User: I have two sequences to work from, and I'd like to understand what makes one binder better than another.
Target, the N-terminal domain-containing protein of a peptidase M17 leucyl aminopeptidase from Halomonas (possibly one domain of it): MEFSVQTANPAKTETACLLVPVFKGSDLLPTVAKLDDASERLIGQLLERGDFDAALGNVQMVPFAPGLGAERILLVGLGEREKCQEAAFIKALDAAMAALVKLLSTKPV
Starting binder, an 81-residue minibinder: SKRRLRVTLIKGDPKGGAASAEAEITGASDAELFATIKRLMEEAAEKLLGTPSLSAVPKEIMKNTPDDPVFTLDVSESSDN

Folding the sequences together gives this model.
């Protein structure tokens, strides 16, 4: 039961996992760029160093997210921007959901 | 052990809004967890974007506006006491 204005800043939202969609290359979606700024360039650095390859369907769980309200982020590769269509996004989301299931299966008790 | 899953879809502009869906799960298999997460994502998309189709999310992303949405997943556990 939230109050009258549902203002939600994804950088400040307290959550166990924040899903972060990224394309190959250095161009971040506008929301993701704000998350990158708030996290001291966590996302941009992982991409620039090659620690995460944003190929379609690749995912990486990052178990900490400094500067964000999230405990962790899940990077979700969308592939090349010019090839991103509904089918490609659904494939990437399926990979993300599988990673979330794995997180839930290894975390709780 | 009893867990509550919450999926939230959040627009990037703080005033763009957010919508959530929740489910309780007990002893779920991986397949049941996957199906539950997917259903919650669809419900959140319906609340925020007006359609239960997850394909509405990439349509919002392709607009390339400052309020493109992101998903969160939350888990709370009430049986750890």
């Amino acid at each position: 039961m939230e109050f009258s204005v549902q203002t939600a800043n994804p950088a400040k939202t307290e959550t166990a996992c924040l899903l972060v969609p990224v394309f190959k290359g250095s161009d971040l979606l506008p929301t993701v760029a704000k998350l990158d700024d708030a996290s001291e360039r966590l996302i941009g650095q992982l991409l620039e160093r090659g620690d995460f390859d944003a190929a379609l369907g690749n995912v990486q769980m990052v178990p900490f997210a400094p500067g964000l309200g999230a405990e962790r982020i899940l990077l979700v590769g969308l592939g090349e921007r010019e090839k991103c269509q509904e089918a490609a996004f659904i494939k990437a989301l399926d990979a993300a959901m599988a990673a979330l299931v794995k997180l839930l299966s290894t975390k709780p008790v | 052990s009893k867990r509550r899953l919450r999926v939230t879809l959040i627009k990037g502009d703080p005033k763009g809004g957010a919508a959530s869906a929740e489910a309780e799960i007990t002893g779920a298999s991986d397949a049941e967890l996957f199906a539950t997460i997917k259903r919650l994502m669809e419900e959140a998309a319906e609340k925020l974007l007006g359609t239960p189709s997850l394909s509405a999310v990439p349509k919002e992303i392709m607009k390339n506006t400052p309020d493109d949405p992101v998903f969160t997943l939350d888990v709370s556990e009430s049986s750890d006491n």
Where does the binder sit?

Advisor: Mostly on a greasy stretch of target helix. The binder's first helix lays Leu33, Phe34, Ile37 and Met41 along the target's Met97, Leu100, Val101 and Leu104. Its second helix covers target Phe89, with Glu86 at the edge. Its third strand forms backbone hydrogen bonds with the target's Cys17 and Leu19, and binder Asp68 and Asp74 hydrogen-bond to target Thr31 and Thr15. All of this, like every verdict below, comes from computed structures; nothing here has been measured in a laboratory.

User: Start with the loop before the third strand. Is the binder predicted to bind better or worse after P66E?

Advisor: Neither; it should be similar, so the starting design remains the incumbent. Pro66 only grazes the target's Pro30, Thr31 and Lys34. Glu66 settles against Pro30, and binder Val70 picks up target Pro10. A negative charge near Lys34 could in principle help, but no salt bridge appears in the model.

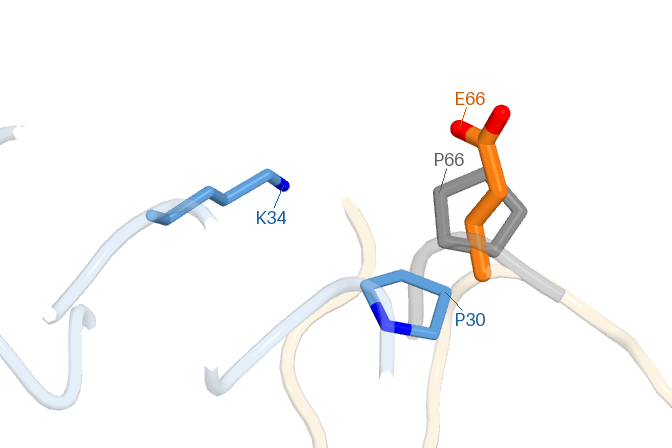
P66E in close-up, old side chain gray, new one orange, with the target's Pro30 and Lys34 in blue. In every panel, a dashed line is a polar contact in that particular model; only those that persist from model to model count as bonds in the text.

User: Next, a glycine in the loop after the first strand. Should I expect G17K to boost binding?

Advisor: No, expect no change, and the incumbent stays. Gly17 has no side chain and just brushes the target's Gln6. Lys17 reaches target Val5, and there are gains nearby: binder Gly16 forms a backbone hydrogen bond with target Ala8, and binder Ile61 meets target Phe23. The contacts don't explain why these additions fail to improve the prediction.

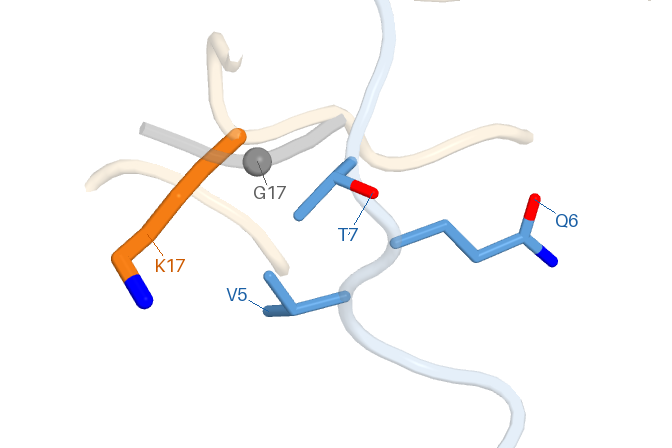
G17K in close-up, with the target's Val5, Gln6 and Thr7.

User: At the far end of the third strand, would you tell me where the E77K mutant stands relative to the incumbent?

Advisor: Level with it, by prediction, so the change isn't adopted. Glu77 has only slight contact with the target's Pro108 and Val109, and Lys77 has no lasting contact at all. Reversing the charge probably matters little because neither of those target residues is charged.

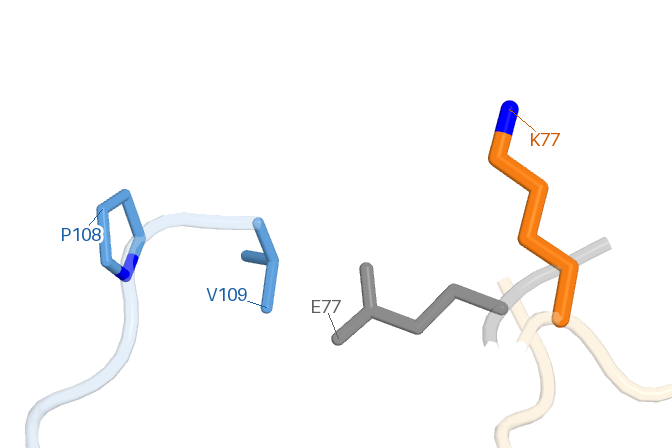
E77K in close-up, with the target's Pro108 and Val109.

User: Lys59, on the second helix, makes a salt bridge. Is the binder expected to bind better or worse after K59H?

Advisor: Neither, according to the model; the two look similar, and Lys59 stays. It pairs with the target's Glu86, and His59 loses that partner without finding another. Since the prediction doesn't suffer, this salt bridge seems to contribute little, perhaps because charged groups at an edge are also comfortable in water.

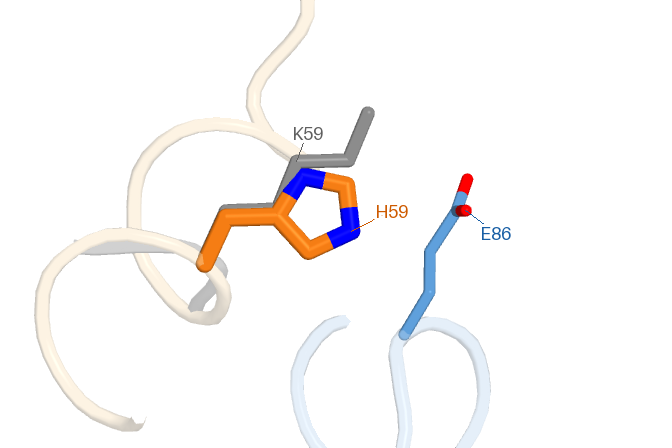
K59H in close-up, with the target's Glu86.

User: Now the first strand. Should I expect I10M to boost binding?

Advisor: Yes, a boost is likely, and this mutant becomes the new incumbent. Ile10 touches the target's Ala8, Pro10 and Thr13. Met10 keeps Pro10 and Thr13, while binder Pro14 takes over at Ala8. Binder Pro66 also gains a backbone hydrogen bond to target Lys34, and binder Asp68 now meets Pro30. A longer, unbranched nonpolar side chain may simply suit this patch better.

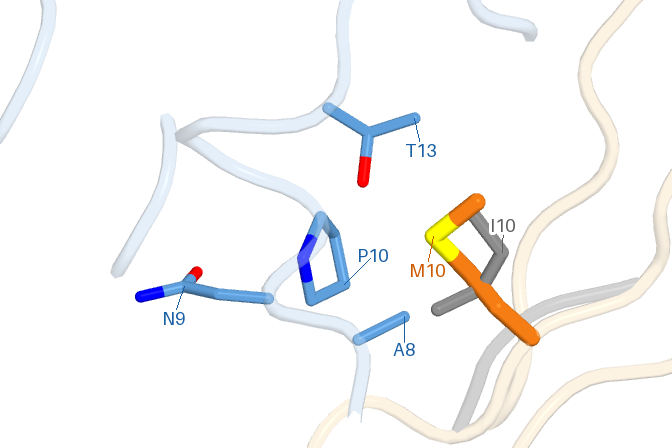
I10M in close-up, with the target's Ala8, Asn9, Pro10 and Thr13.

User: With Met10 in place, where does the L5Q mutant stand relative to the incumbent? That's the first strand again.

Advisor: Behind it, the prediction says, so Leu5 is retained. Leu5 lies against the target's Leu104, and Gln5 hardly meets it. The likely reason is polarity: an amide is a poor match for a leucine. Contacts around target Glu86 also reshuffle, with binder Ser55 arriving as Pro58 and Lys59 leave.

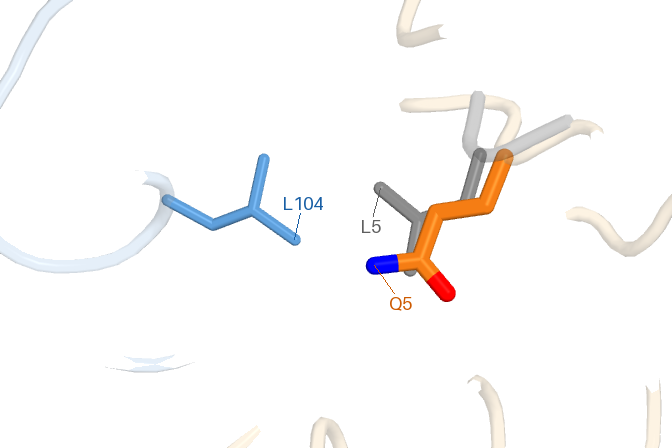
L5Q in close-up, with the target's Leu104.

User: Gly12 follows that strand in a loop. Is the binder predicted to bind better or worse after G12A?

Advisor: Worse, apparently, and the glycine is kept. Gly12 skims the target's Pro10, Thr31 and Lys34. Ala12 makes a firmer contact with Pro10, yet three contacts disappear elsewhere: binder Pro14 with Ala8, the Pro66 backbone hydrogen bond to Lys34, and Asp68 with Pro30. Perhaps even a methyl group is too bulky here.

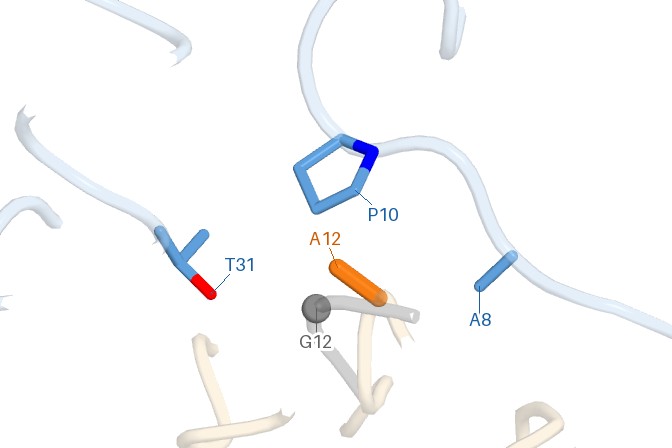
G12A in close-up, with the target's Ala8, Pro10 and Thr31.

User: Back to Lys59. Should I expect K59A to boost binding?

Advisor: No, expect no change; the incumbent stands. Ala59 gives up both the salt bridge and the packing against the target's Glu86, while binder Met62 gains target Cys84. Histidine gave the same verdict on the earlier background, so two quite different replacements suggest the lysine's charge isn't essential.

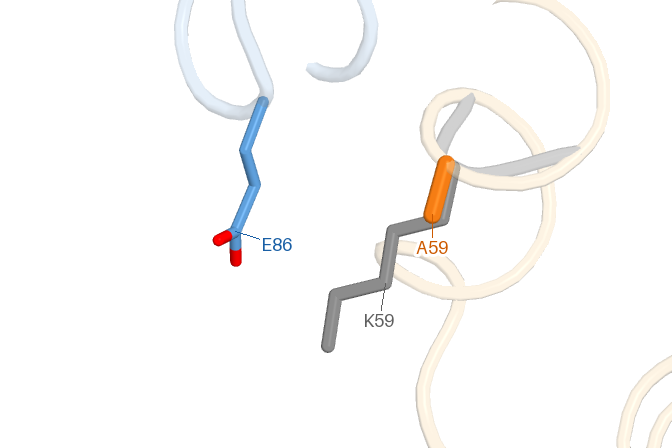
K59A in close-up, with the target's Glu86.

User: Where does the K11I mutant stand relative to the incumbent? That one is at the end of the first strand.

Advisor: Behind it in the predictions, so Lys11 stays. Lys11 lightly touches the target's Ala8 and Pro10, and Ile11 has no steady partner. Putting a greasy side chain where it finds nothing greasy to cover is a plausible cost. Binder Pro14 also loses Ala8, and Ile61 loses Leu29, although binder Asp67 gains a hydrogen bond to Thr31.

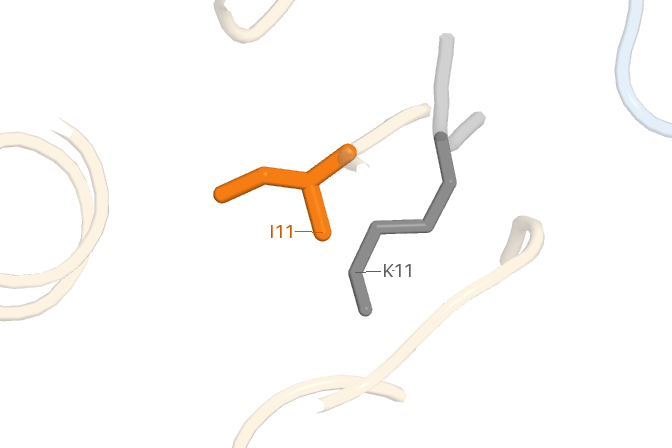
K11I in close-up, with no target residue close enough to be drawn.

User: Asp74, on the third strand, hydrogen-bonds to the target. Is the binder expected to bind better or worse after D74Q?

Advisor: Neither; the model puts them about even, and the change isn't carried forward. Asp74 hydrogen-bonds to the target's Thr15 and to the backbone of Ala16. Gln74 merely skirts Glu14, Thr15 and Ala16. Binder Leu73 also loses Leu104, while Met10 gains Ala8. The aspartate's negative charge therefore doesn't look essential, perhaps because glutamine is still polar.

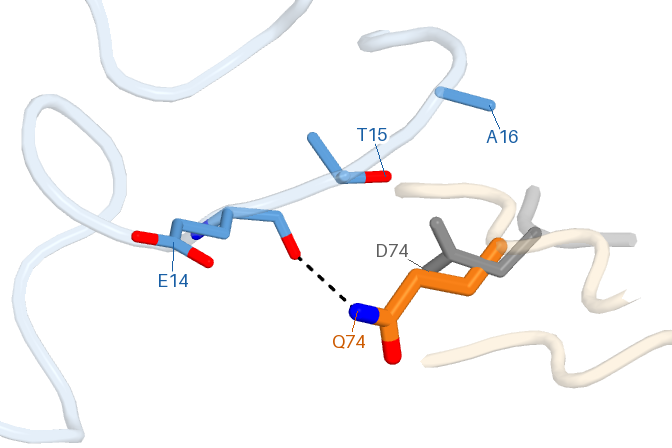
D74Q in close-up, with the target's Glu14, Thr15 and Ala16.

User: Gly12 once more, with a polar side chain this time. Should I expect G12N to boost binding?

Advisor: No, expect a decline; the incumbent keeps its glycine. Asn12 rests against the target's Pro10, just as alanine did, and the same three contacts vanish: Pro14 with Ala8, Pro66 with Lys34, and Asp68 with Pro30. Since a small nonpolar group and a polar one both do worse, size looks a likelier problem than polarity.

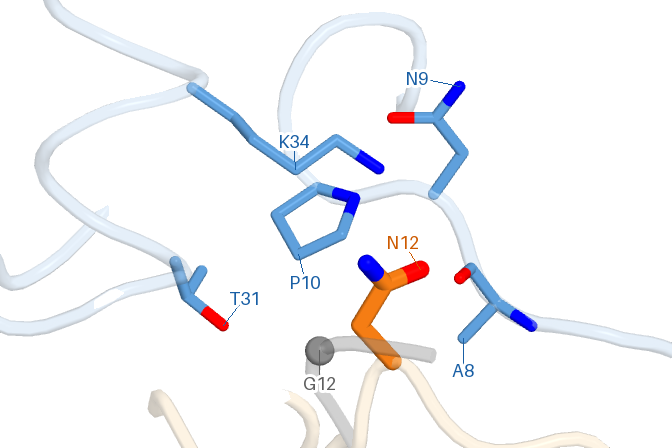
G12N in close-up, with the target's Ala8, Asn9, Pro10, Thr31 and Lys34.

User: Asp68 has several hydrogen bonds to Thr31. Where does the D68V mutant stand relative to the incumbent?

Advisor: Level with it, as far as the model can tell, so Asp68 remains. Asp68 bonds to the target's Thr31 through both side chain and backbone, and also touches Pro30. Val68 loses all of that and turns to target Phe23. One nonpolar contact may offset the lost polar ones. Binder Asp67 moves onto Pro30, and Ser55 replaces Pro58 and Lys59 at Glu86.

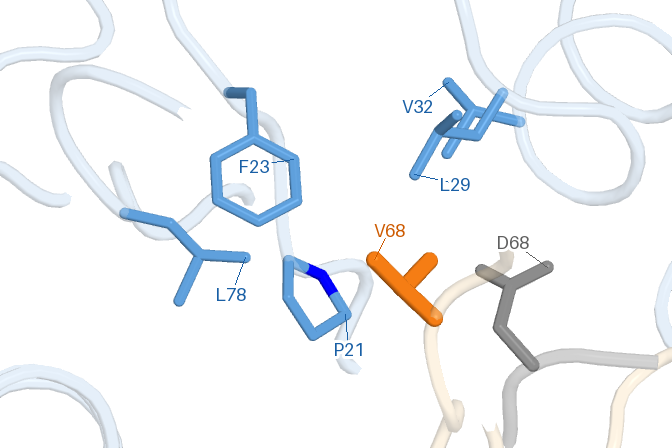
D68V in close-up, the old binder laid onto the new pose, with the target's Pro21, Phe23, Leu29, Val32 and Leu78.

User: Now the middle of the first helix. Is the binder predicted to bind better or worse after I37W?

Advisor: Worse, the model suggests, and Ile37 stays. It sits against the target's Met97 and Leu100. Trp37 holds both and adds Leu19, so its own contacts don't account for the decline. Its bulk may disturb the fit, since binder Pro58 and Lys59 both lose Glu86, salt bridge included.

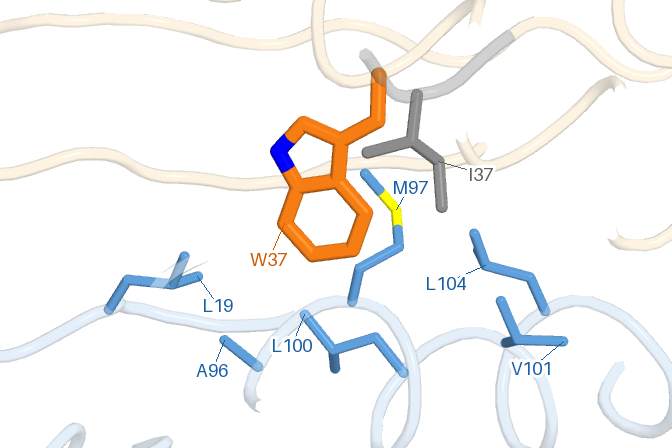
I37W in close-up, with the target's Leu19, Ala96, Met97, Leu100, Val101 and Leu104.

User: Should I expect T72V, on the third strand, to boost binding? The two side chains are about the same size.

Advisor: No, expect a decline, so the threonine is kept. Thr72 lies against the target's Thr15. Val72 does too, and adds Leu18. What goes missing is nearby: binder Asp74's hydrogen bond to the backbone of Ala16, and Asp68's contact with Pro30. Losing a polar hydroxyl beside Thr15 may matter, but the contacts leave this unsettled.

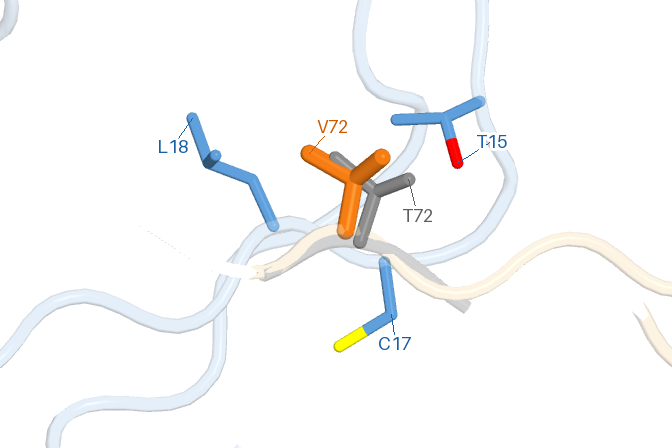
T72V in close-up, with the target's Thr15, Cys17 and Leu18.

User: Further along the same strand, where does the V75P mutant stand relative to the incumbent?

Advisor: Ahead of it, the model predicts, so V75P joins I10M in a new incumbent. Val75 touches the target's Leu104; Pro75 keeps that and adds Val109. The extra nonpolar contact is a reasonable explanation. Binder Ile37 also reaches Leu104 and Met10 reaches Ala8, though Phe71 loses Leu93.

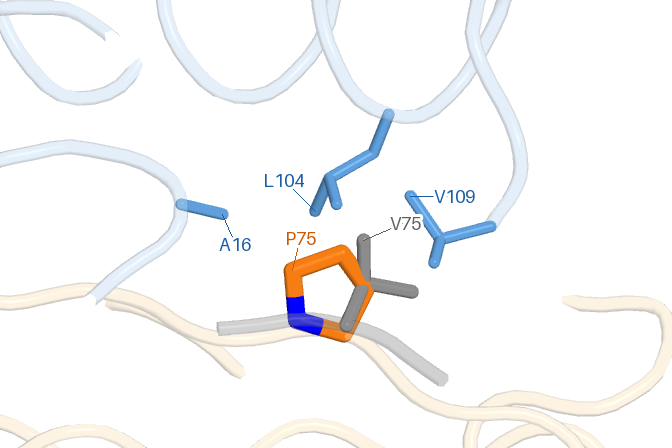
V75P in close-up, with the target's Ala16, Leu104 and Val109.

User: On the second helix, is the binder expected to bind better or worse after I61L?

Advisor: Worse, the prediction says, and Ile61 is retained. It contacts the target's Leu29 and Phe89. Leu61 keeps both and adds Pro21, so the local contacts don't explain the drop. The two side chains are about equally greasy and differ mainly in shape, which may be what counts. Binder Pro58 and Lys59 also lose Glu86.

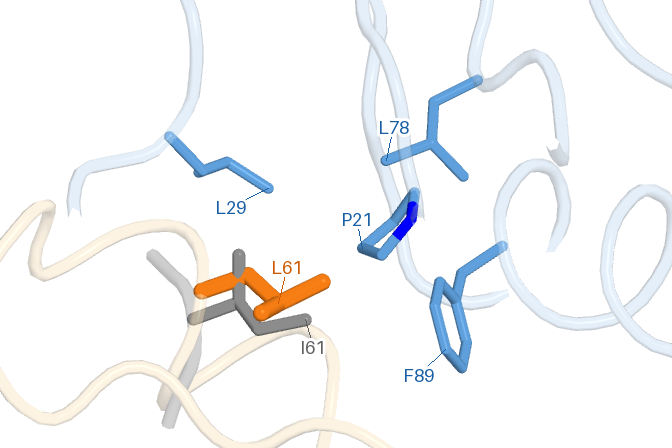
I61L in close-up, with the target's Pro21, Leu29, Leu78 and Phe89.

User: And Pro58, on that helix beside Glu86. Should I expect P58R to boost binding?

Advisor: Yes, a boost is likely, and the change is carried forward. Pro58 touches the target's Glu86 and Phe89. Arg58 keeps both, adds Gln85, and its side chain hydrogen-bonds to the backbone of Cys84. A long, positively charged side chain plausibly suits a spot beside a glutamate. Binder Leu54 gains Ile90 and Met62 gains Phe23, while Met10 loses Ala8 and Lys59 loses Glu86.

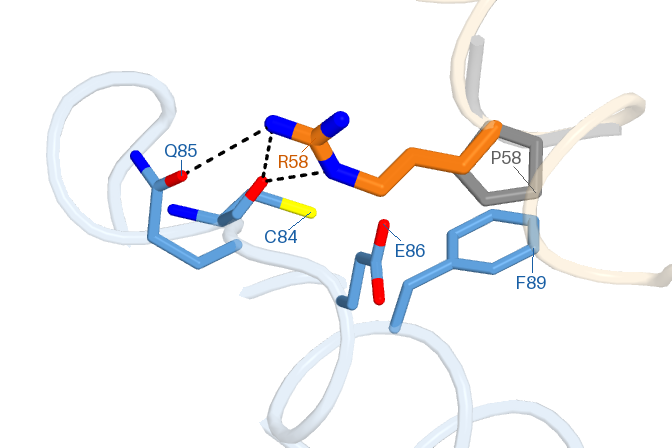
P58R in close-up, with the target's Cys84, Gln85, Glu86 and Phe89.

User: So which design comes out on top overall?

Advisor: That last mutant, which combines I10M, V75P and P58R. It is predicted to bind far better than the starting design, and its modelled interface is a confident one.
Final design: SKRRLRVTLMKGDPKGGAASAEAEITGASDAELFATIKRLMEEAAEKLLGTPSLSAVRKEIMKNTPDDPVFTLDPSESSDN

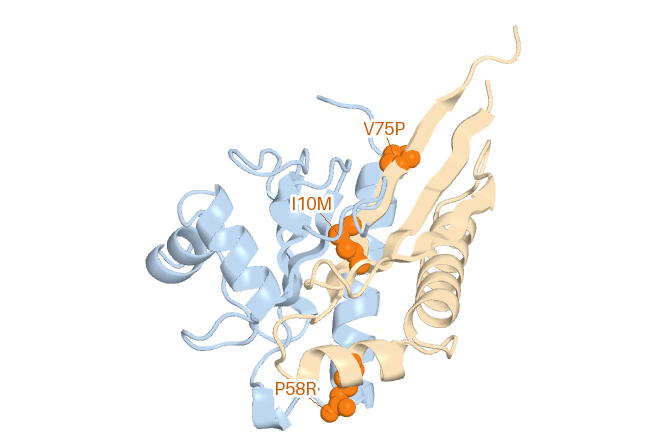
The whole final complex, target pale blue and binder pale orange, with the side chains that differ from the start as orange spheres.

User: What does this target want from a binder, then?

Advisor: Above all, the predictions favor a well-fitted nonpolar core. Binder Leu33, Phe34, Ile37 and Met41 cover the target's helix from Asp94 to Leu104, while Leu54, Val57 and Ile61 cover the region around Phe89. Fit seems to matter as much as greasiness: tryptophan at 37 and leucine at 61 both do worse despite gaining contacts. At 5, leucine is favored over polar glutamine against Leu104.

Around the rim, the favored choices are methionine at 10, proline at 75 and arginine at 58, where a long, positive side chain can lie along Glu86 and reach the Cys84 backbone. Position 12 is best left as glycine, since both side chains tried there look worse. Lysine at 11 and threonine at 72 are preferred to the greasy replacements tested, though the reason at 72 is unclear.

Some positions look forgiving. Lys59 can become histidine or alanine, and D68V, D74Q, P66E, G17K and E77K each leave the prediction about where it was. So a visible salt bridge or hydrogen bond isn't proof that a residue is indispensable. Each was tested singly, however, so losing several together could still hurt.

The things to avoid are polar groups facing Leu104, greasy side chains with nothing to cover, extra bulk at Gly12, and larger or reshaped side chains in a core that already fits. These are modelled preferences, and whether any of these designs really binds is still unknown.